# Substitutions in a minibinder against a bacterial HxlR-type helix-turn-helix protein

Target, a bacterial HTH hxlR-type domain-containing protein: MTTRKENSVNLENEQALGNDCPFIFALSLMGKRWKPAILWKMTEGFYRFGEFKREIPQISEKMLTQHLRELEADGLITRTIYPEMPPRVEYALTKLGLSLQPVLEQLNSWGKVAKKIKNNI

Starting binder, 64 residues: SIEEFMEALLRALLDFLRRASRSSSSGSSNSFDVEELRELFISVMKAFEEFLEALEEAERARRG

In silico complex, binder last:
Amino acid sequence: MTTRKENSVNLENEQALGNDCPFIFALSLMGKRWKPAILWKMTEGFYRFGEFKREIPQISEKMLTQHLRELEADGLITRTIYPEMPPRVEYALTKLGLSLQPVLEQLNSWGKVAKKIKNNI
Amino acid sequence: SIEEFMEALLRALLDFLRRASRSSSSGSSNSFDVEELRELFISVMKAFEEFLEALEEAERARRG
Repeated sequence: MTTRKENSVNLENEQALGNDCPFIFALSLMGKRWKPAILWKMTEGFYRFGEFKREIPQISEKMLTQHLRELEADGLITRTIYPEMPPRVEYALTKLGLSLQPVLEQLNSWGKVAKKIKNNI
Repeated sequence: SIEEFMEALLRALLDFLRRASRSSSSGSSNSFDVEELRELFISVMKAFEEFLEALEEAERARRG
């Protein structure tokens, strides 16, 4: 089943984005989640603007653009422009960005247990 | 900065852990999960400390 073709897109987006994702749950505790969510998706193999927008459908294009720019300025990602018509843009984690992967993985594990506890309270 | 973000996140996780610990009754299944949550919080902290070392190294490399 594809999430992009269904009348129940809101339910599938809710499942894909927030209700079933322990990583997103952990981030929601502080109310800000877009930069680490983008980094998490990059560790899952996503690397293009359209992919990030599809995988995080609640983020606006303006916010995604801003956060990618901030992540680049922070030295966590690089942006590569391939000279095609139209130009193809790809993002990659830097060595510093990759060093966050263990943090992101442990945070996801933490989120799994935290969701279980919240559901039992 | 990413440092400030991560510190704020760790404080939020700690607050959740403290609330879960206070609401957990002795002998409940939540008490085992709260213990696991505490250990995972420590793991997040250790991984973040390793990131801070990587950040310092990257900053030194960029400055030359």

The site was a mostly helical, largely nonpolar surface of the target, comprising residues between Phe25 and Pro36, Leu76, and a long stretch from Leu96 onward. The binder covered it with two helices joined by a serine-rich loop. All structures and effects on binding described here came from prediction, and none from a laboratory test.

## 1. Phe41Leu/Phe51Leu

In the binder's second helix, Phe41 only grazed target Trp110, while Phe51 lay against target Leu76, Leu96, Ser99 and Leu100. The sequence containing Phe41Leu/Phe51Leu was predicted to bind far more loosely than the starting design. It could not be placed reliably on the target. Shrinking Phe51 may have underfilled that leucine-rich patch, but the two substitutions were not separated.

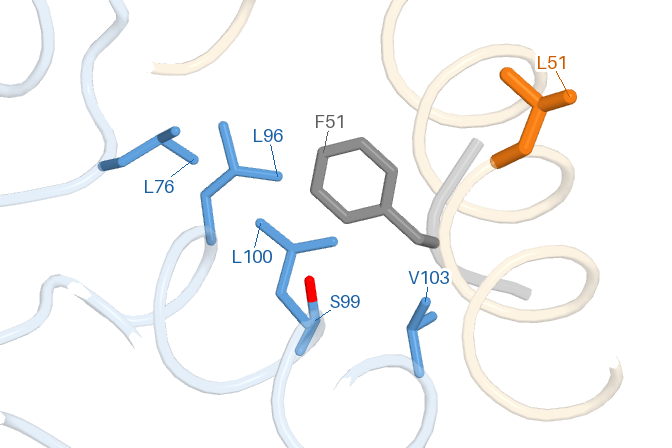
Phe51Leu overlaid on the earlier pose near target Leu76, Leu96 and Leu100, with the old side chain gray, the new one orange and target residues blue. Only one of the repeated predictions is pictured each time, with dashes for its possible hydrogen bonds; some don't hold up in repeat predictions, and the text doesn't count them.

## 2. Ala47Arg

Binder Ala47, in the second helix, sat against target Pro102 and Val103. With Ala47Arg, the binder ended up with much worse predicted binding. No dependable pose emerged, probably because a long, charged side chain could not fit where a methyl group had met a nonpolar surface.

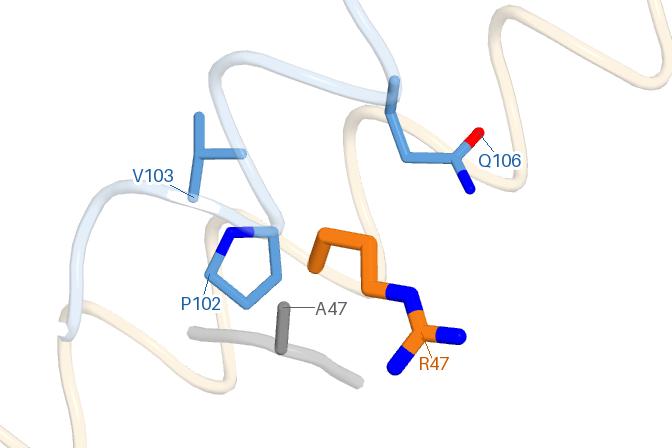
Ala47Arg beside target Pro102, Val103 and Gln106.

## 3. Leu40Glu

Binder Leu40, also in the second helix, touched target Ser109, Trp110 and Val113. Leu40Glu greatly weakened modelled binding, leaving the binder's position uncertain. The starting design may have had too little grip elsewhere to absorb the exchange of a hydrophobic contact for a charge.

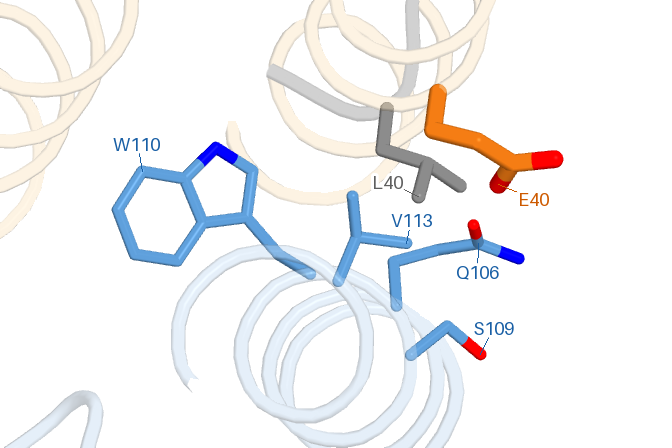
Leu40Glu overlaid on the earlier pose near target Ser109, Trp110 and Val113.

## 4. Ser43Asn

One helical turn further on, binder Ser43 rested against target Gln106. The call for Ser43Asn was that predicted binding went up, and this mutant became the running best. Asn43 met the same glutamine. Its larger amide may have suited that polar neighbor, although no new contact explained the gain.

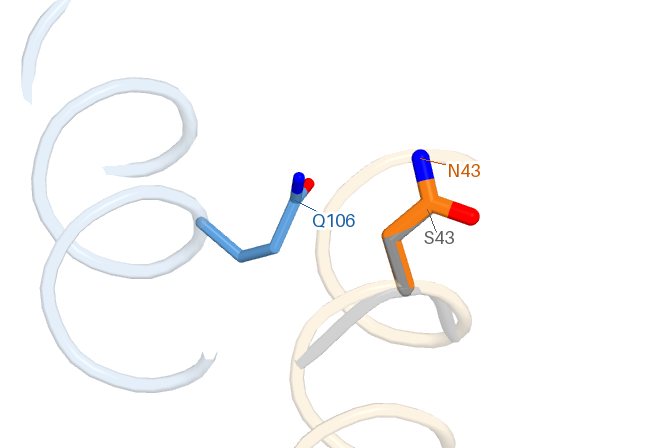
Ser43Asn beside target Gln106.

## 5. Ala12Ile

Binder Ala12, in the first helix, lay against target Leu29 and Met30. Following Ala12Ile, the binder was predicted to bind more weakly than the running best. Ile12 kept Met30 but lost Leu29, suggesting that a bulky, branched side chain fitted this close approach less well than alanine.

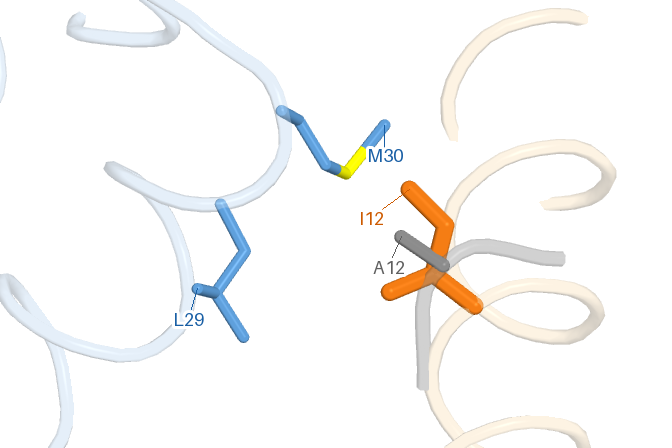
Ala12Ile beside target Leu29 and Met30.

## 6. Met6Phe/Phe48Trp

Met6 in the binder's first helix touched target Val103, which Phe48 in the second helix only brushed. The sequence containing Met6Phe/Phe48Trp bound more tightly in the prediction and became the running best, with Asn43 retained.

Phe6 reached target Pro36, Leu100, Val103 and Leu104, and Trp48 settled against Val103. Binder Leu9 gained target Leu27, while binder Ile2 lost Leu100. The larger rings probably filled this nonpolar region more completely, though neither could be credited alone.

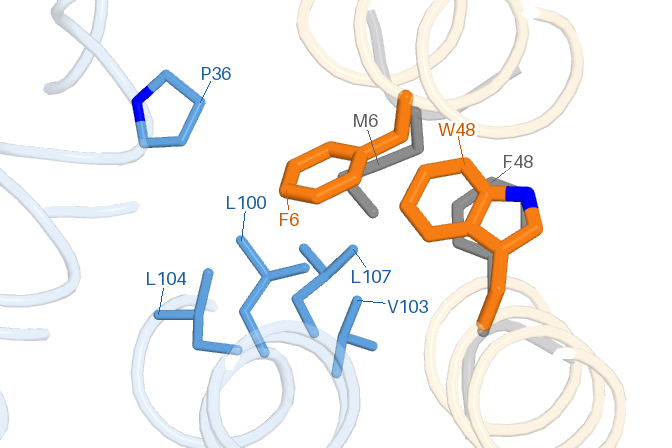
Met6Phe/Phe48Trp among target Pro36, Leu100, Val103 and Leu104.

## 7. Leu9Phe/Leu55Asn

Binder Leu9, in the first helix, contacted target Leu27, Met30 and Leu107; Leu55, late in the second, contacted target Leu96. With Leu9Phe/Leu55Asn, predicted binding ended up far worse. Phe9 kept the old partners and added target Ala26, and Asn55 still touched Leu96, so the contacts did not explain the drop. Crowding by the ring or a polar amide against leucine could each have contributed.

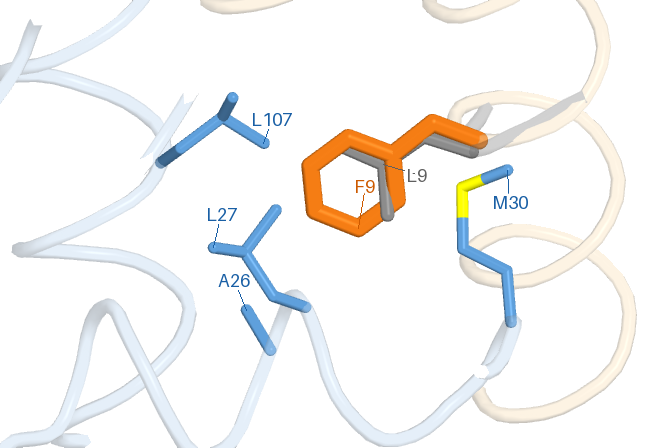
Leu9Phe among target Ala26, Leu27, Met30 and Leu107.

## 8. Phe51Val

Binder Phe51 still spanned target Leu76, Leu96, Ser99 and Leu100. Phe51Val weakened computed binding. Val51 touched only target Leu100 and Val103. On the other helix, binder Ile2 lost target Leu76, and Phe6 lost Pro36 and Leu104. Valine was apparently too short to cover the patch, and its effects seemed to spread across this end of the interface.

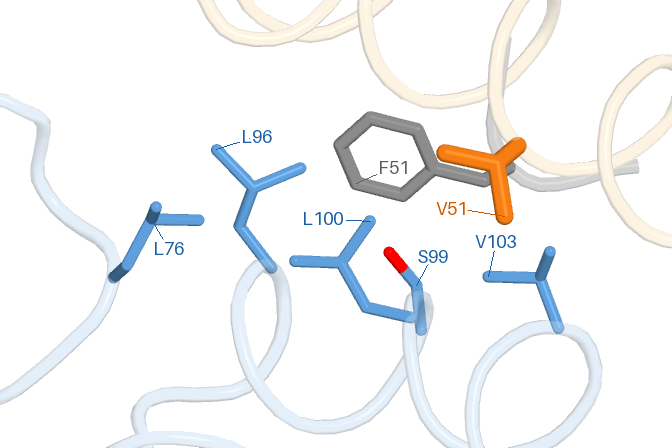
Phe51Val near target Leu76, Leu96, Leu100 and Val103.

## 9. Leu13Gln/Phe51Val

Binder Leu13, in the first helix, leaned on target Trp110, while Phe51 covered the leucine-rich patch. For Leu13Gln/Phe51Val, the call was a steep fall in predicted binding. No credible pose was found. Since Phe51Val alone had cost less, a polar glutamine against the tryptophan ring probably added to the damage.

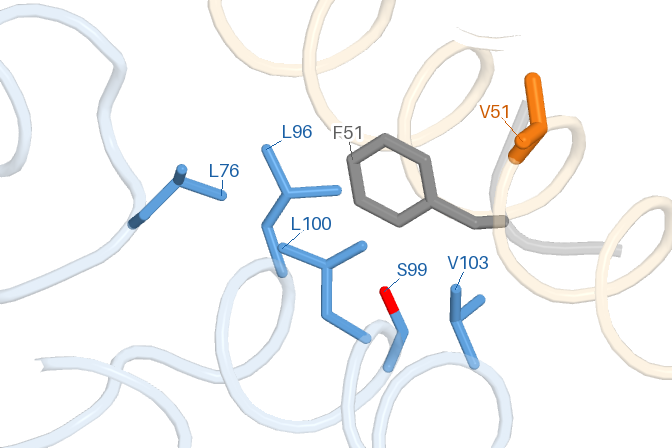
Phe51Val overlaid on the earlier pose near target Leu76, Leu96 and Leu100.

## 10. Leu37Glu

Early in the second helix, binder Leu37 nestled among target Trp110, Val113, Ala114 and Ile117, with a backbone hydrogen bond to Trp110. Following Leu37Glu, the binder was expected to bind far more weakly. Its placement became unreliable, plausibly because a carboxylate would have had to shed water to enter these hydrophobic surroundings.

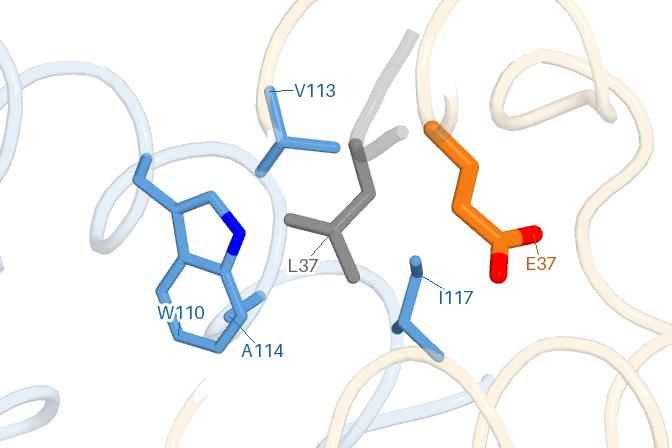
Leu37Glu overlaid on the earlier pose near target Trp110, Val113, Ala114 and Ile117.

## 11. Glu36Gln

The neighboring binder residue, Glu36, touched target Val113. The sequence containing Glu36Gln bound with about the same predicted tightness and was not carried forward. Gln36 kept the contact, which presumably depended on the carbon chain common to both residues rather than on charge.

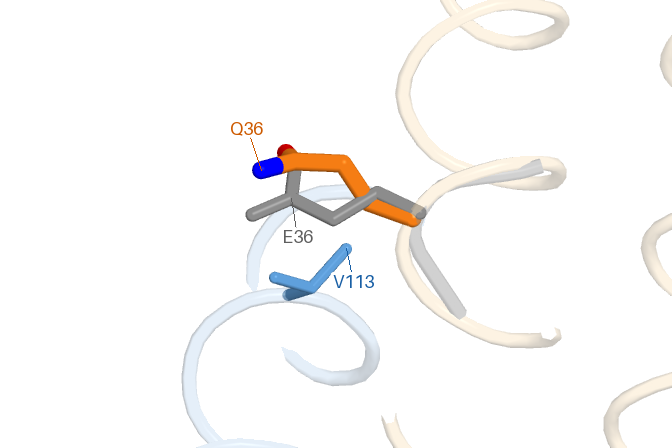
Glu36Gln beside target Val113.

## 12. Ser29Val

Ser29, in the binder's loop, had no steady contact with the target. With Ser29Val, the binder ended up with better predicted binding, and the substitution joined the running best.

Val29 lay against target Ile117 and Asn120. Binder Phe16 also gained target Ile117, Lys118 and Ile121, while binder Leu37 lost Ile117. A nonpolar side chain probably gave the loop a foothold and helped the far end of the target's helix settle against the binder.

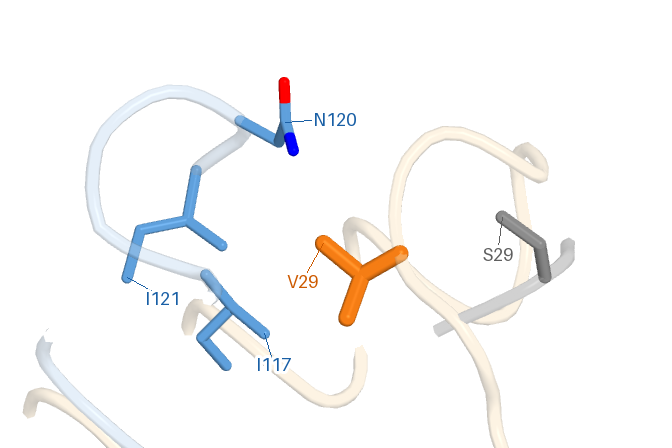
Ser29Val near target Ile117, Asn120 and Ile121, with the old binder overlaid on the new pose.

## 13. Ala8Glu/Leu40Glu

Binder Ala8, in the first helix, touched target Met30, and Leu40 still met target Ser109, Trp110 and Val113. Ala8Glu/Leu40Glu left modelled binding about as it was, and the running best stayed.

Glu8 kept Met30 and formed a salt bridge with target Arg33. Glu40 hydrogen-bonded to Ser109 and kept Trp110 but lost Val113. Binder Glu36 paired with target Lys116 and binder Ala20 reached target Ile121, while Leu37 lost its backbone hydrogen bond. Gains and losses may have roughly cancelled.

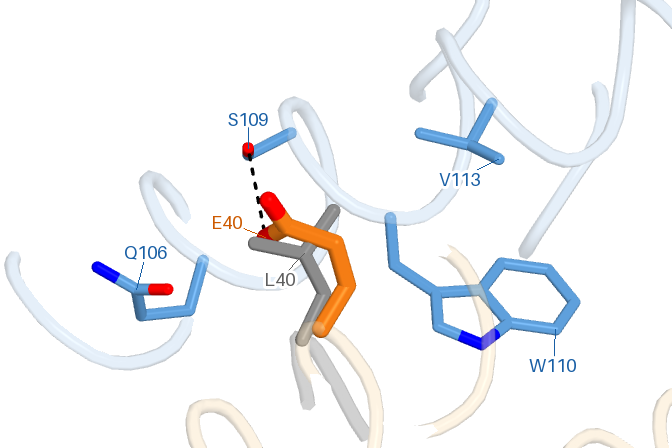
Leu40Glu beside target Ser109, Trp110 and Val113.

## 14. Ala8Glu

Here only binder Ala8, next to target Met30, was replaced. The call for Ala8Glu was flat predicted binding, and it was not kept. Glu8 again paired with target Arg33, this time losing Met30. A salt bridge probably exposed to water may have done little more than replace the lost contact.

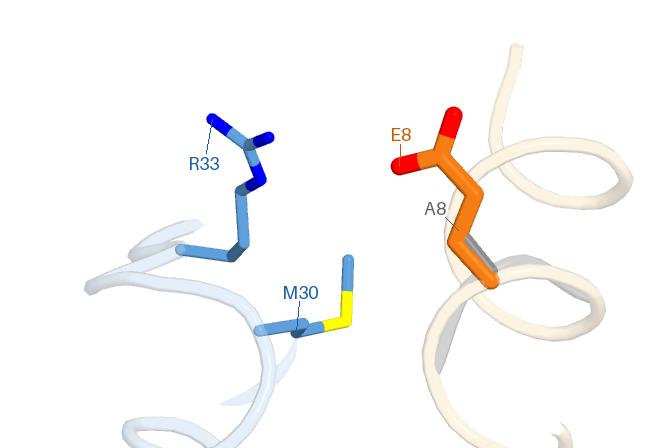
Ala8Glu beside target Met30 and Arg33.

## 15. Leu40Glu

Binder Leu40, against target Ser109, Trp110 and Val113, was now replaced on its own in the running best. Following Leu40Glu, predicted binding was about as strong as before, and leucine was retained.

Glu40 touched Ser109 and Trp110 without the hydrogen bond, and the shifts at binder Ala20, Glu36 and Leu37 recurred. Glu8 was therefore not needed for this tolerance. The same substitution had been very costly in the starting design, so the substitutions adopted since then probably supplied enough support to absorb it.

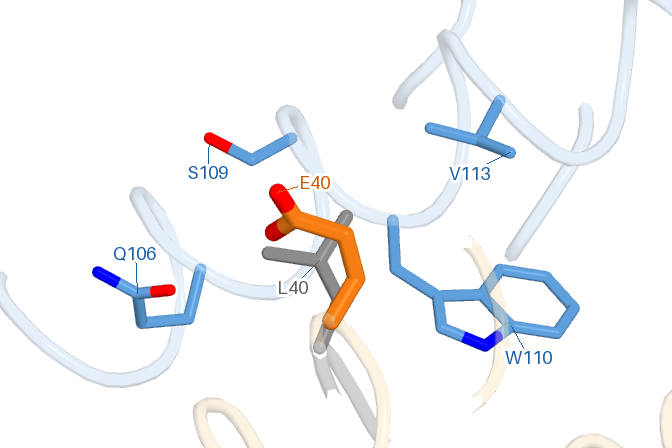
Leu40Glu near target Gln106, Ser109, Trp110 and Val113.

## 16. Val44Leu

Binder Val44, midway along the second helix, contacted target Gln106. The sequence containing Val44Leu was predicted to bind about as tightly as the running best and was not adopted. Leu44 added target Val103 and Leu107. Binder Leu13 traded target Leu107 for Leu29, Phe5 lost target Leu27, and Ala20 gained target Ile121. The longer side chain seemed to redistribute the packing more than improve it.

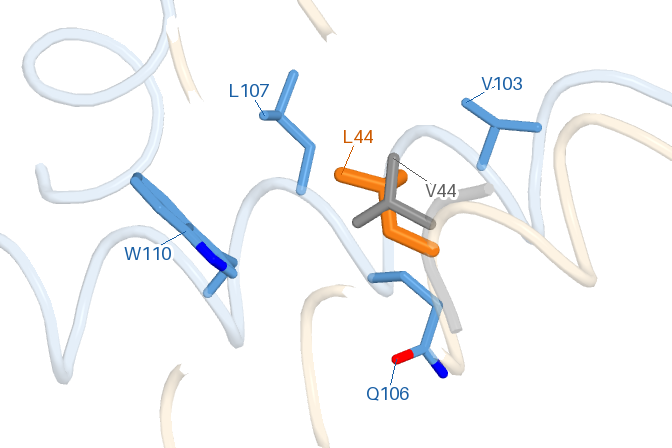
Val44Leu beside target Val103, Gln106 and Leu107.

## The best design and what the target wants

The best design was mutant 12, carrying Met6Phe/Ser29Val/Ser43Asn/Phe48Trp. Its interface was modelled with confidence, and its predicted binding was far better than that of the starting design.

Final sequence: SIEEFFEALLRALLDFLRRASRSSSSGSVNSFDVEELRELFINVMKAWEEFLEALEEAERARRG

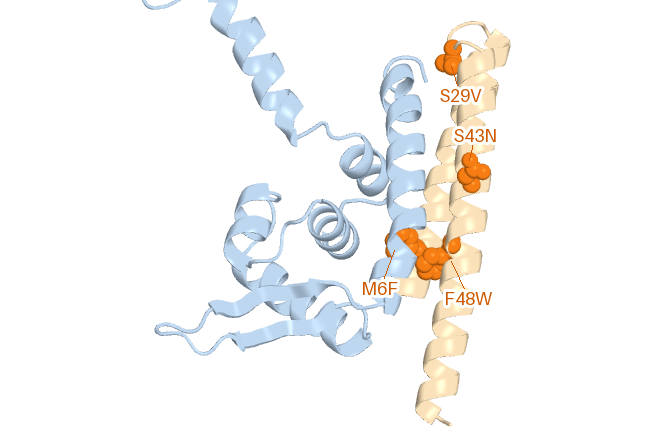
The final complex, with the target pale blue, the binder pale orange and side chains that differ from the start as orange spheres.

The predictions favored broad hydrophobic coverage by both binder helices. At one end, this meant Phe51 on target Leu76, Leu96 and Leu100, and the aromatic pair Phe6 and Trp48 around target Val103. Toward the other, binder Leu13, Phe16 and Leu37 surrounded target Trp110, and the loop's Val29 met target Ile117. Close approaches favored alanine at binder positions 12 and 47, and asparagine outperformed serine at 43, opposite target Gln106. Leu9 and Leu55 were best left in place, though they were only changed together.

The predictions argued against shrinking Phe51, adding bulk at 12, or putting charge at 37 or 47, and probably against a polar residue at 13. Binder positions 8, 36 and 44 accepted the substitutions tried, but extra contacts or salt bridges there brought no clear gain. Position 40 tolerated glutamate only in the improved binder, leaving leucine the safer choice.